# Substitutions in a minibinder against a Bdellovibrionota thioesterase family protein

## The starting design

The starting design was a 94-residue minibinder that laid one strand and one helix against its target, a thioesterase family protein from Bdellovibrionota (possibly a single domain of it). All structures and binding changes described here were computed, and none was measured in the laboratory.

Target sequence: MLESKFYPRFKDTDALGHINNASYSTWFEEARRPIFKFFVPDLDPKKWSLIIARIEVDFLAQGHYQKETTVKTWVEKVGNSSFVLVQEAYQENVVVARGKSFLVHFDYSTNKSVKIPDEIRKNLEALIVKGN

Starting binder sequence: SLAAEFDLDIRIRRVSDRRAIVDVRARRRRDGVVFVSRQEFRVSWRDGEVLGRQISMKQRGPPLAPDAEPVFLRLQALGERLVRQPGVLPPPRQ

Predicted starting complex, target first:
């Protein structure tokens, strides 16, 4: 649903020209910015209202320096105060990494989870990809 | 620096000739918050050196840990360093 494009840098690769696994984690974070903007439109860290409670990543194939990386980001499900993102990194139609992130809407002043407002829920639900 | 900030409980085990699991439990000293990481590696040996390729990771903190993702990245890097240390994953016996 969401697409983000990243061009590997030399610092993203090892001595064999393969993309370091940590680079996918960084690109997945960067690709979440449009979703962060639903909650914090100006991305001001002092107004932040999200935490990531869990991350799971599978590294499915080796990526290469000379190829563009496309990250696809979508929503798997939306709970009352939490939601699940799925991300896939592609090079030339080959999925090289797949991530799942578990996020919680969170109020730092009270240190508690918060119900996802209806407008934000609508934006998240628009990113759900139909299965089967 | 991780050892300065966290009490680390690290367990590394071979689950087959070519697979190893690294489990890290990191308790942050300043507030007692616990982060956990499980990383799986494909392991091979070349000229007596360990070649470890991370094939998956699963990491979590408590539900209300607002700064978890920077910690997760550091734990990912820690796991990669640990499997490459000499003597940690010796070659399987023939």
């Amino acid at each position: 649903m969401l697409e983000s494009k990243f061009y590997p840098r030399f610092k993203d690769t090892d001595a064999l020209g393969h993309i370091n696994n940590a680079s996918y984690s960084t690109w997945f974070e960067e690709a979440r910015r449009p979703i962060f903007k639903f909650f914090v439109p100006d991305l001001d860290p002092k107004k932040w209202s999200l935490i990531i409670a869990r991350i799971e990543v599978d590294f499915l194939a080796q990526g290469h320096y000379q190829k563009e990386t496309t990250v696809k980001t979508w929503v798997e499900k939306v709970g009352n105060s939490s939601f699940v993102l799925v991300q896939e990194a592609y090079q030339e139609n080959v999925v090289v990494a797949r991530g799942k992130s578990f996020l919680v809407h969170f109020d730092y002043s009270t240190n508690k989870s918060v119900k996802i407002p209806d407008e934000i829920r609508k934006n998240l639900e628009a990113l759900i990809v139909k299965g089967n | 620096s991780l050892a300065a900030e966290f009490d680390l409980d690290i367990r590394i085990r071979r689950v087959s000739d070519r697979r190893a699991i690294v489990d890290v439990r990191a308790r942050r000293r300043r507030d007692g918050v616990v982060f956990v990481s499980r990383q799986e590696f494909r392991v091979s040996w070349r000229d007596g050196e360990v070649l470890g390729r991370q094939i998956s990771m699963k990491q979590r903190g408590p539900p209300l840990a607002p700064d978890a993702e920077p910690v997760f990245l550091r734990l990912q890097a820690l796991g990669e360093r640990l499997v490459r240390q000499p003597g940690v994953l010796p070659p399987p016996r023939q």

The binder's edge strand paired with a target strand, with backbone hydrogen bonds from Ile55, Met57, Gln59 and Gly61 to target Phe59, Val57, Ile55 and Ala53, respectively. In the following loop, Leu64 and Pro66 rested on target Phe106 and Tyr108. On the binder's helix, Glu69 formed a salt bridge with target Arg32, Phe72 packed against target Ile55, and Gln76 hydrogen-bonded to target Ser25.

Each trial was compared with the working design, the best obtained up to that point. Residues belong to the binder unless marked as the target's.

## Trial 1: Arg53His/Ile55Trp/Gln59Met/Pro66Trp

These substitutions were expected to weaken binding and were not kept. The strand slipped, so that Trp55 paired with target Val57 instead of Phe59, and Met57 and Met59 lacked the earlier backbone bonds. His53 left target Gln62, and Trp66 left target Tyr108. New contacts, including a hydrogen bond from Glu80 to target Asn21, apparently did not compensate.

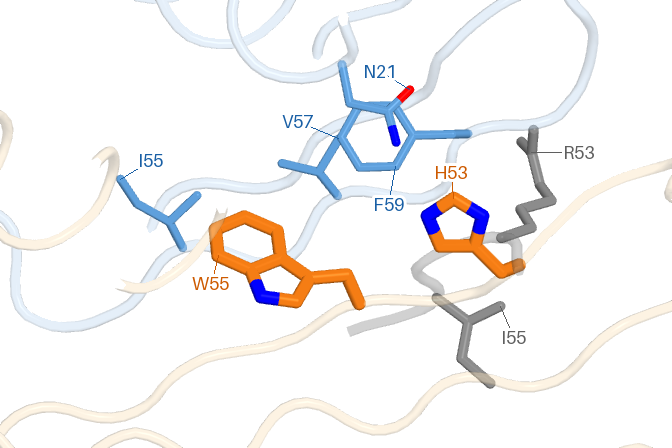
Ile55Trp and Arg53His near target Asn21, Ile55, Val57 and Phe59, with old side chains in gray, new ones in orange and target residues in blue. Throughout, dashed lines are the polar contacts of just the one model drawn; the discussion ignores those that don't recur across predictions.

## Trial 2: Pro63Gln/Leu64Phe/Glu69Arg/Gln76Arg

With these substitutions, the binder was predicted to bind the target far worse. It could not be placed reliably, and the set was dropped. Arg69 put a positive charge where glutamate had paired with target Arg32, a possible source of repulsion. The contacts of Leu64 with target Phe106 and Gln76 with target Ser25 were also at stake.

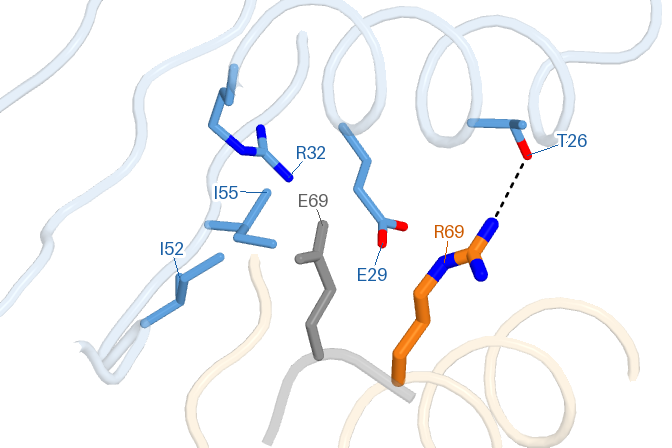
Glu69Arg near target Glu29, Arg32, Ile52 and Ile55.

## Trial 3: Arg53Trp/Leu64Ile

This pair was computed to be highly unfavorable for binding and was discarded. No dependable pose emerged. A rigid indole may have fitted poorly where the flexible Arg53 had lain against target Gln62, or the β-branched isoleucine may have disturbed the loop at target Phe106.

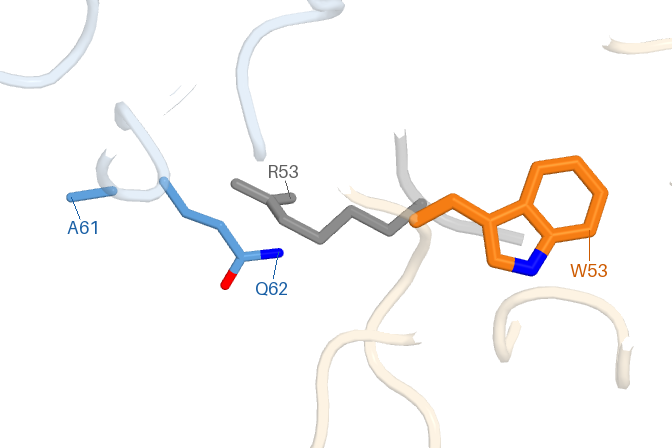
Arg53Trp near target Ala61 and Gln62.

## Trial 4: Leu64Ala/Ala68Pro/Glu69Gln/Phe72Ala

After these substitutions, the modelled interface was plausibly less stable, so the working design stood. The two alanines gave up hydrophobic packing on target Phe106 and Ile55, and neutral Gln69 lost the salt bridge to target Arg32. Pro68 made no lasting contact. These losses probably outweighed the new packing of Pro63 on target Ile51 and Leu73 on target Ser25.

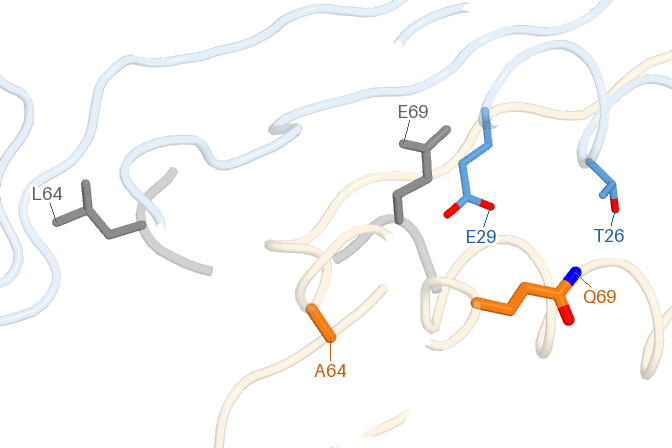
Glu69Gln and Leu64Ala, shown with target Thr26 and Glu29.

## Trial 5: Gln54Arg/Gly61Pro/Ala65Arg/Pro66Asp

These substitutions were expected to weaken binding greatly and were not retained. The binder had no well-defined placement. Proline lacks an amide hydrogen and may have disrupted the backbone pairing of position 61 with target Ala53. Asp66 also put a charge where proline had rested on the ring of target Tyr108.

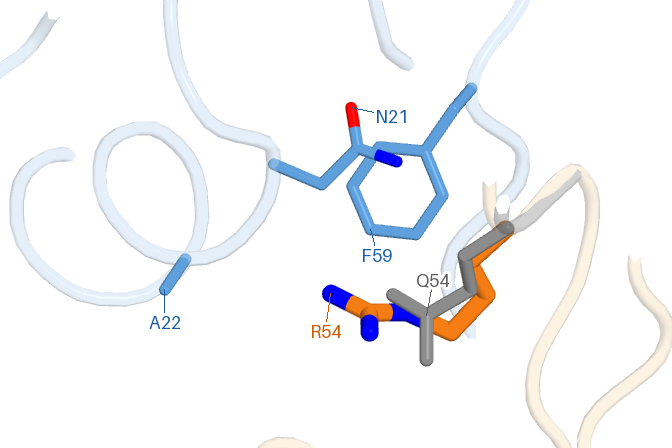
Gln54Arg near target Asn21, Ala22 and Phe59.

## Trial 6: Ile55Met/Lys58Gln/Arg60Tyr/Gln76Arg

A binder carrying this set was predicted to bind much worse, and the working design was unchanged. Its position on the target was unresolved. Lys58 and Arg60 had packed on target Glu56 and Arg54, while Gln76 had fitted against target Ala22 and Ser25. Arginine may be too long for that spot, although neither trial containing Arg76 isolated it.

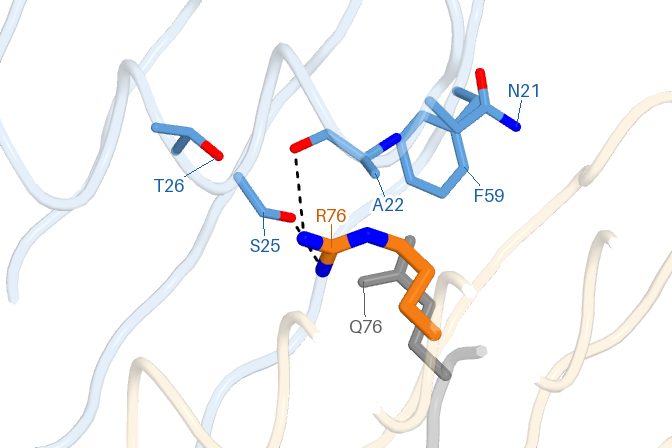
Gln76Arg near target Asn21, Ala22, Ser25 and Thr26.

## Trial 7: Ser56Tyr/Gly61Tyr/Pro66Glu/Phe72Tyr

The computed effect of this set on binding was strongly unfavorable, and it was set aside. No reliable complex was obtained. Tyrosines at 56 and 61 replaced very small residues along the pairing strand and may have crowded it. Tyr72 and Glu66 added polarity to contacts with target Ile55 and Tyr108.

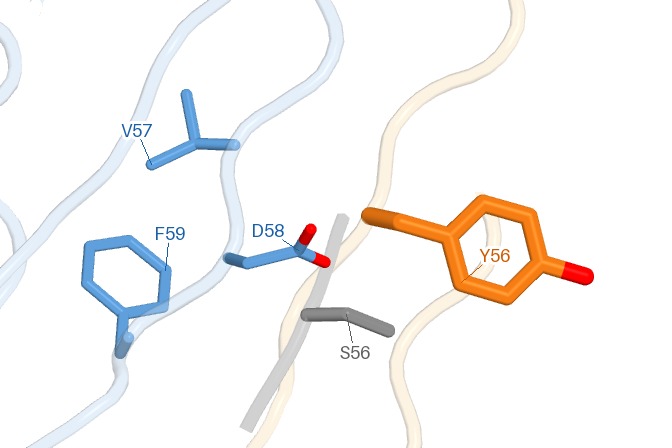
Ser56Tyr near target Val57, Asp58 and Phe59.

## Trial 8: Gln54Gly/Ile55Leu/Met57Leu/Gly61Ala

The modelled interface after these substitutions was plausibly more stable, and the variant became the working design. The strand slid by two residues, pairing Arg53, Leu55 and Leu57 with target Phe59, Val57 and Ile55. Leu55 took over the packing on target Val57 and Phe59, while Gly54 and Ala61 lost their predecessors' hydrogen bonds. Leucine may suit this hydrophobic surface, but no substitution could be credited alone.

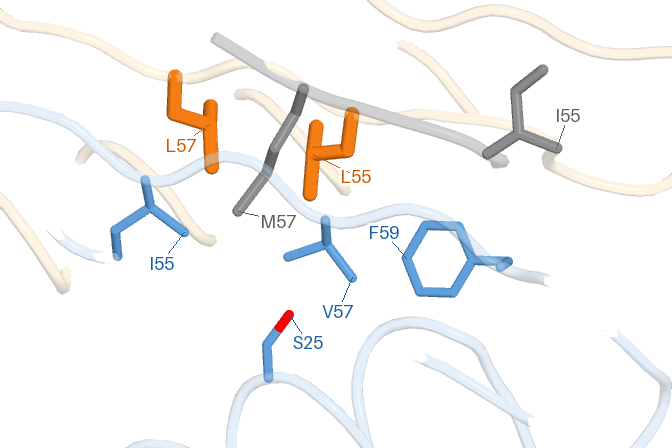
Met57Leu and Ile55Leu near target Ser25, Ile55, Val57 and Phe59.

## Trial 9: Lys58Glu/Glu80Asn

This pair was expected to improve binding and was carried forward. Lys58 had lain against the like-charged target Arg54, and glutamate kept that packing while adding a salt bridge. Asn80 hydrogen-bonded to target Asn21, which Glu80 had only grazed, and Gln76 gained bonds to the side chain and backbone of the same residue. Either change could explain the gain.

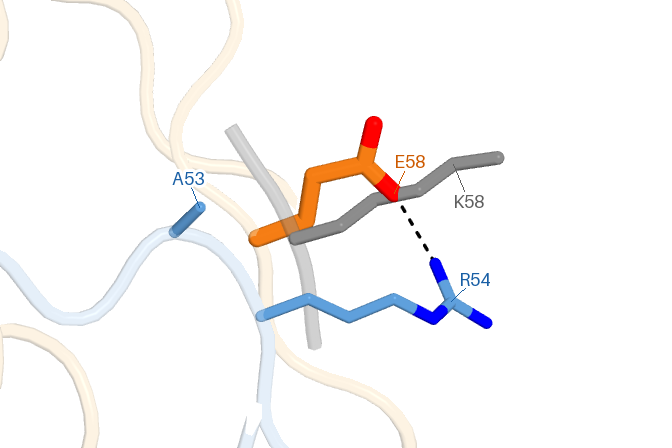
Lys58Glu near target Ala53 and Arg54.

## Trial 10: Glu58Gln/Leu64Met/Phe72Leu

Once these substitutions were made, predicted binding was far worse, so they were dropped. Gln58 held target Arg54 by a hydrogen bond in place of the salt bridge. The smaller Leu72 no longer packed on target Ile55, and Gln76 lost a bond to target Asn21. Met64 reached target Phe106 as well as Ile51, but this apparently could not offset the losses.

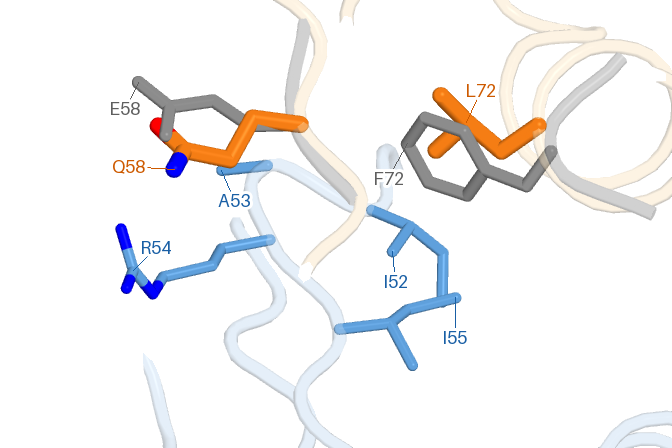
Glu58Gln and Phe72Leu near target Ile52, Arg54 and Ile55.

## Trial 11: Glu49Lys/Leu57Phe/Leu64Phe/Glu69Asp

This combination was computed to be very unfavorable for binding and was not adopted. The pose was too uncertain to interpret. Asp69 kept the negative charge but may have been too short to reach target Arg32. Lys49 replaced a hydrogen-bond partner of target His18, and the phenylalanines added bulk to the pairing strand and the loop beside target Ile51.

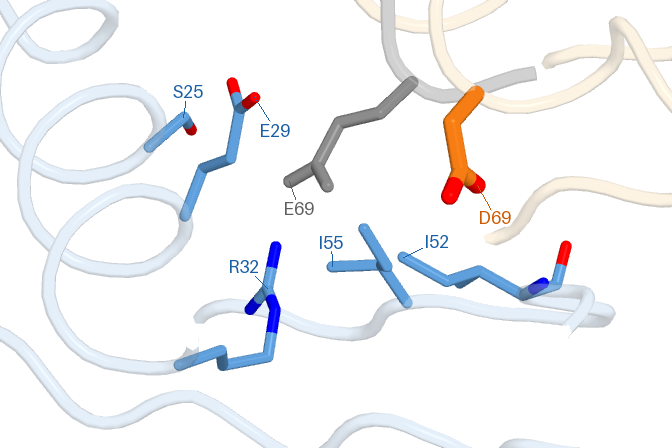
Glu69Asp near target Glu29, Arg32, Ile52 and Ile55.

## Trial 12: Asp47Ile/Leu55Val/Leu57Trp/Glu69Arg

With this set, the modelled interface was plausibly much less stable, and the working design stayed. No consistent placement was found. Arg69 again reversed the charge facing target Arg32. Valine offered less reach toward target Val57 and Phe59, and Trp57 may have crowded the paired strands.

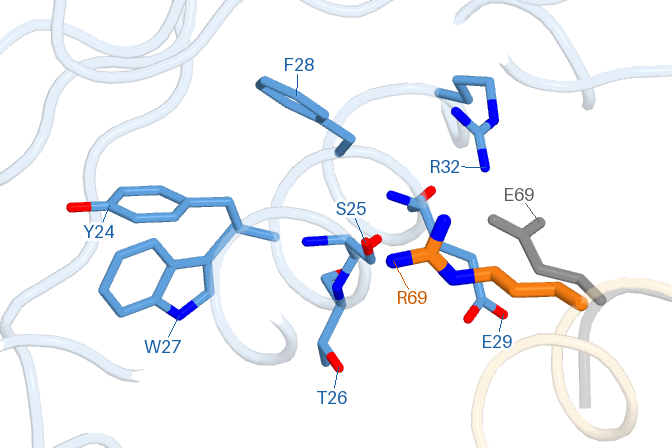
Glu69Arg near target Ser25, Thr26, Glu29 and Arg32.

## Trial 13: Glu49Ala/Arg53Met/Phe72Ser

These substitutions were expected to weaken binding sharply and were discarded. The binder did not dock convincingly. Ala49 could not keep the side-chain hydrogen bond to target His18, and Ser72 removed the ring that had covered target Ile55. Arg53 had paired through its backbone, so the effect of methionine there was unclear.

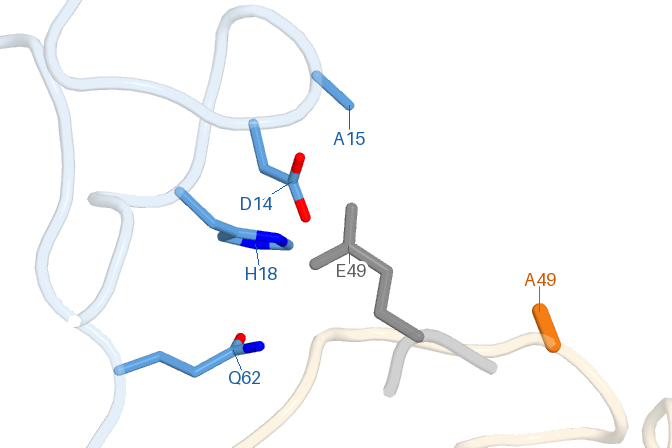
Glu49Ala near target Asp14, His18 and Gln62.

## Trial 14: Leu51Val/Leu55Phe/Ser56Tyr

Given these substitutions, the binder was predicted to bind far worse, and none was kept. Phe55 preserved the contacts with target Val57 and Phe59, and Tyr56 added packing on target Arg54 and Glu56. The shorter Val51 drew back from target Gln62, and Gln76 lost a bond to target Asn21. These modest changes did not readily explain so large a decline.

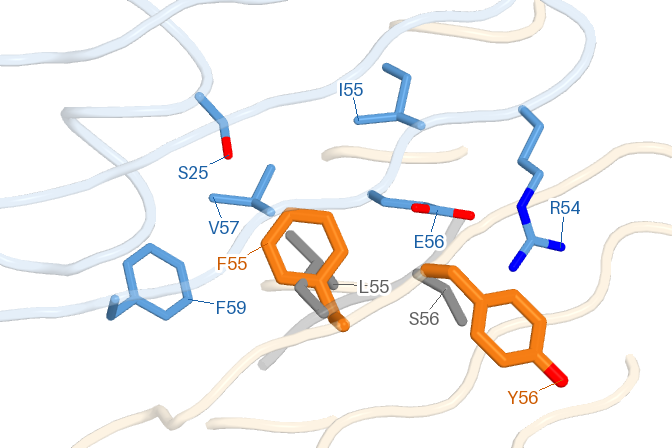
Leu55Phe and Ser56Tyr near target Arg54, Glu56, Val57 and Phe59.

## Trial 15: Gly54Gln/Leu55Val/Ser56Ala/Pro70Ser

For binding to the target, this set was computed to be strongly unfavorable, and it was left behind. The strand returned to its starting register, with Val55 bonded to target Phe59 and Gln54 against target Asn21 and Phe59. Glu49 lost target His18 and Leu51 lost target Gln62, while Ala56 and Ser70 contributed little contact. The contacts did not clearly account for the size of the drop.

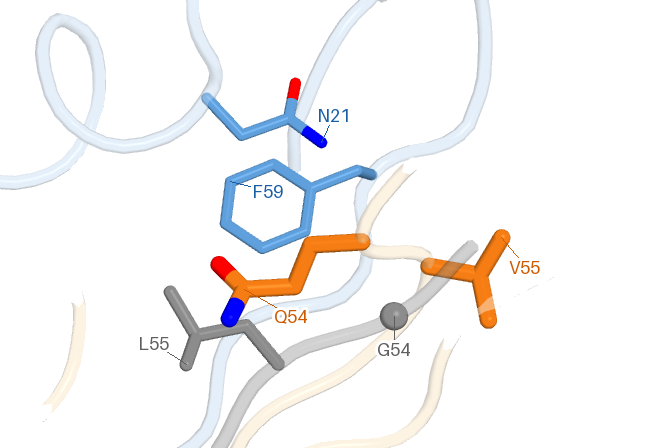
Leu55Val and Gly54Gln near target Asn21 and Phe59.

## Trial 16: Glu49Ile/Leu55Phe/Glu58Leu/Leu73Phe

The interface modelled after these substitutions was plausibly far less stable, so the working design was retained. No trustworthy pose resulted. Hydrophobic residues at 49 and 58 could not reproduce the polar bonds to target His18 and Arg54. The phenylalanines may also have been too bulky where leucines had packed on target Val57, Phe59 and Ser25.

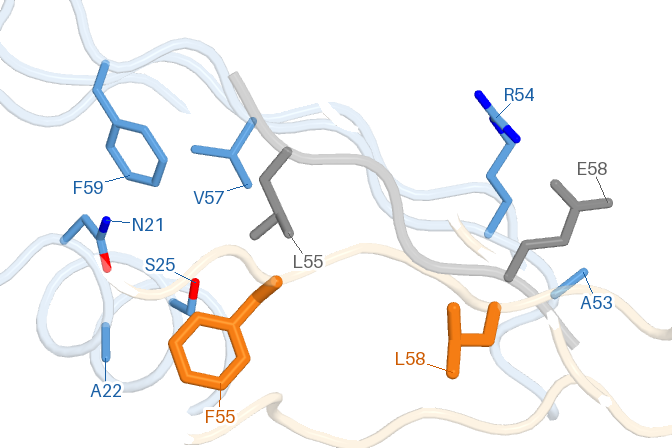
Leu55Phe and Glu58Leu near target Arg54, Val57 and Phe59.

## Trial 17: Gly52Ala/Pro62Arg/Pro70Ala

These substitutions were expected to improve binding and were carried forward. None of the new residues made steady contact with the target, yet the strand resumed its starting register, with Leu55 and Leu57 bonded to target Phe59 and Val57. Since trial 15 made the same shift, register alone did not explain the gain. Replacing a glycine and two prolines may instead have helped the binder's own strand and helix to form.

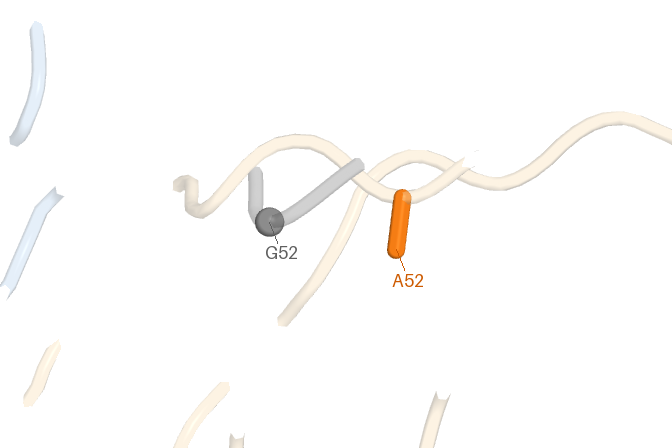
Gly52Ala, with no target residue near enough to be drawn.

## Trial 18: Gly54Arg/Gln59Leu/Asn80Leu

With this set in place, the binder was predicted to bind much worse, and it was not adopted. Leu59 kept the backbone bond to target Ile55, and Arg54 packed on target Asn21 and Phe59. However, Leu80 could not hydrogen-bond to target Asn21, Gln76 lost both bonds to that residue, and Leu73 left target Ser25. Loosening of the helix was a likely cause, whether from the lost amide or from crowding by Arg54.

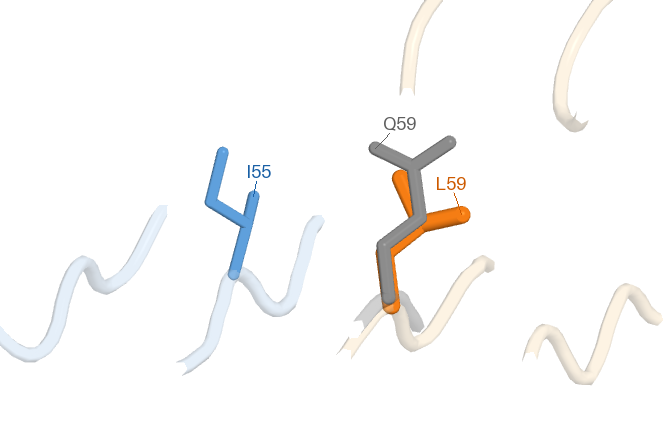
Gln59Leu near target Ile55.

## The final design

The best design came from trial 17 and included the substitutions of trials 8 and 9. Its interface was modelled with confidence, and it was predicted to bind far better than the starting design.

Final binder sequence: SLAAEFDLDIRIRRVSDRRAIVDVRARRRRDGVVFVSRQEFRVSWRDGEVLARGLSLEQRARPLAPDAEAVFLRLQALGNRLVRQPGVLPPPRQ

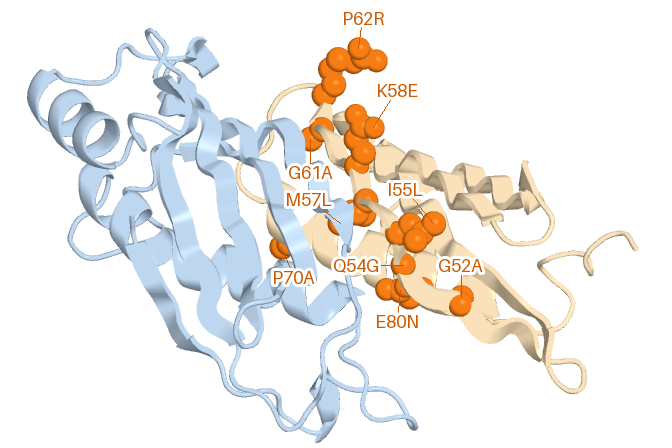
The final complex, with the target in pale blue, the binder in pale orange and side chains that differ from the start as orange spheres.

## What the predictions favored

The predictions favored an edge strand whose positions 55, 57, 59 and 61 paired with target Phe59, Val57, Ile55 and Ala53. The preferred strand had leucines at 55 and 57, the latter packing on target Val57 and Phe59, and small residues at 54, 56 and 61. Glu58 was less certain, because in the final pose it lay near the like-charged target Glu56 without its earlier salt bridge.

In the loop, the predictions favored Leu64 against target Ile51, Ala53, Val104 and Phe106, and Pro66 against target Tyr108. On the helix, they favored a full-length acid at 69 for target Arg32, despite the nearby target Glu29, with phenylalanine at 72 on target Ile55 and leucine at 73 on target Ser25. The amides of Gln76 and Asn80 supplied hydrogen bonds to target Asn21.

Sets that added aromatic bulk to the strand, replaced Leu64, Pro66, Glu69 or Phe72, or put arginine at 76 or leucine at 80 were all disfavored. Because every trial combined substitutions, these remained inferences about individual positions.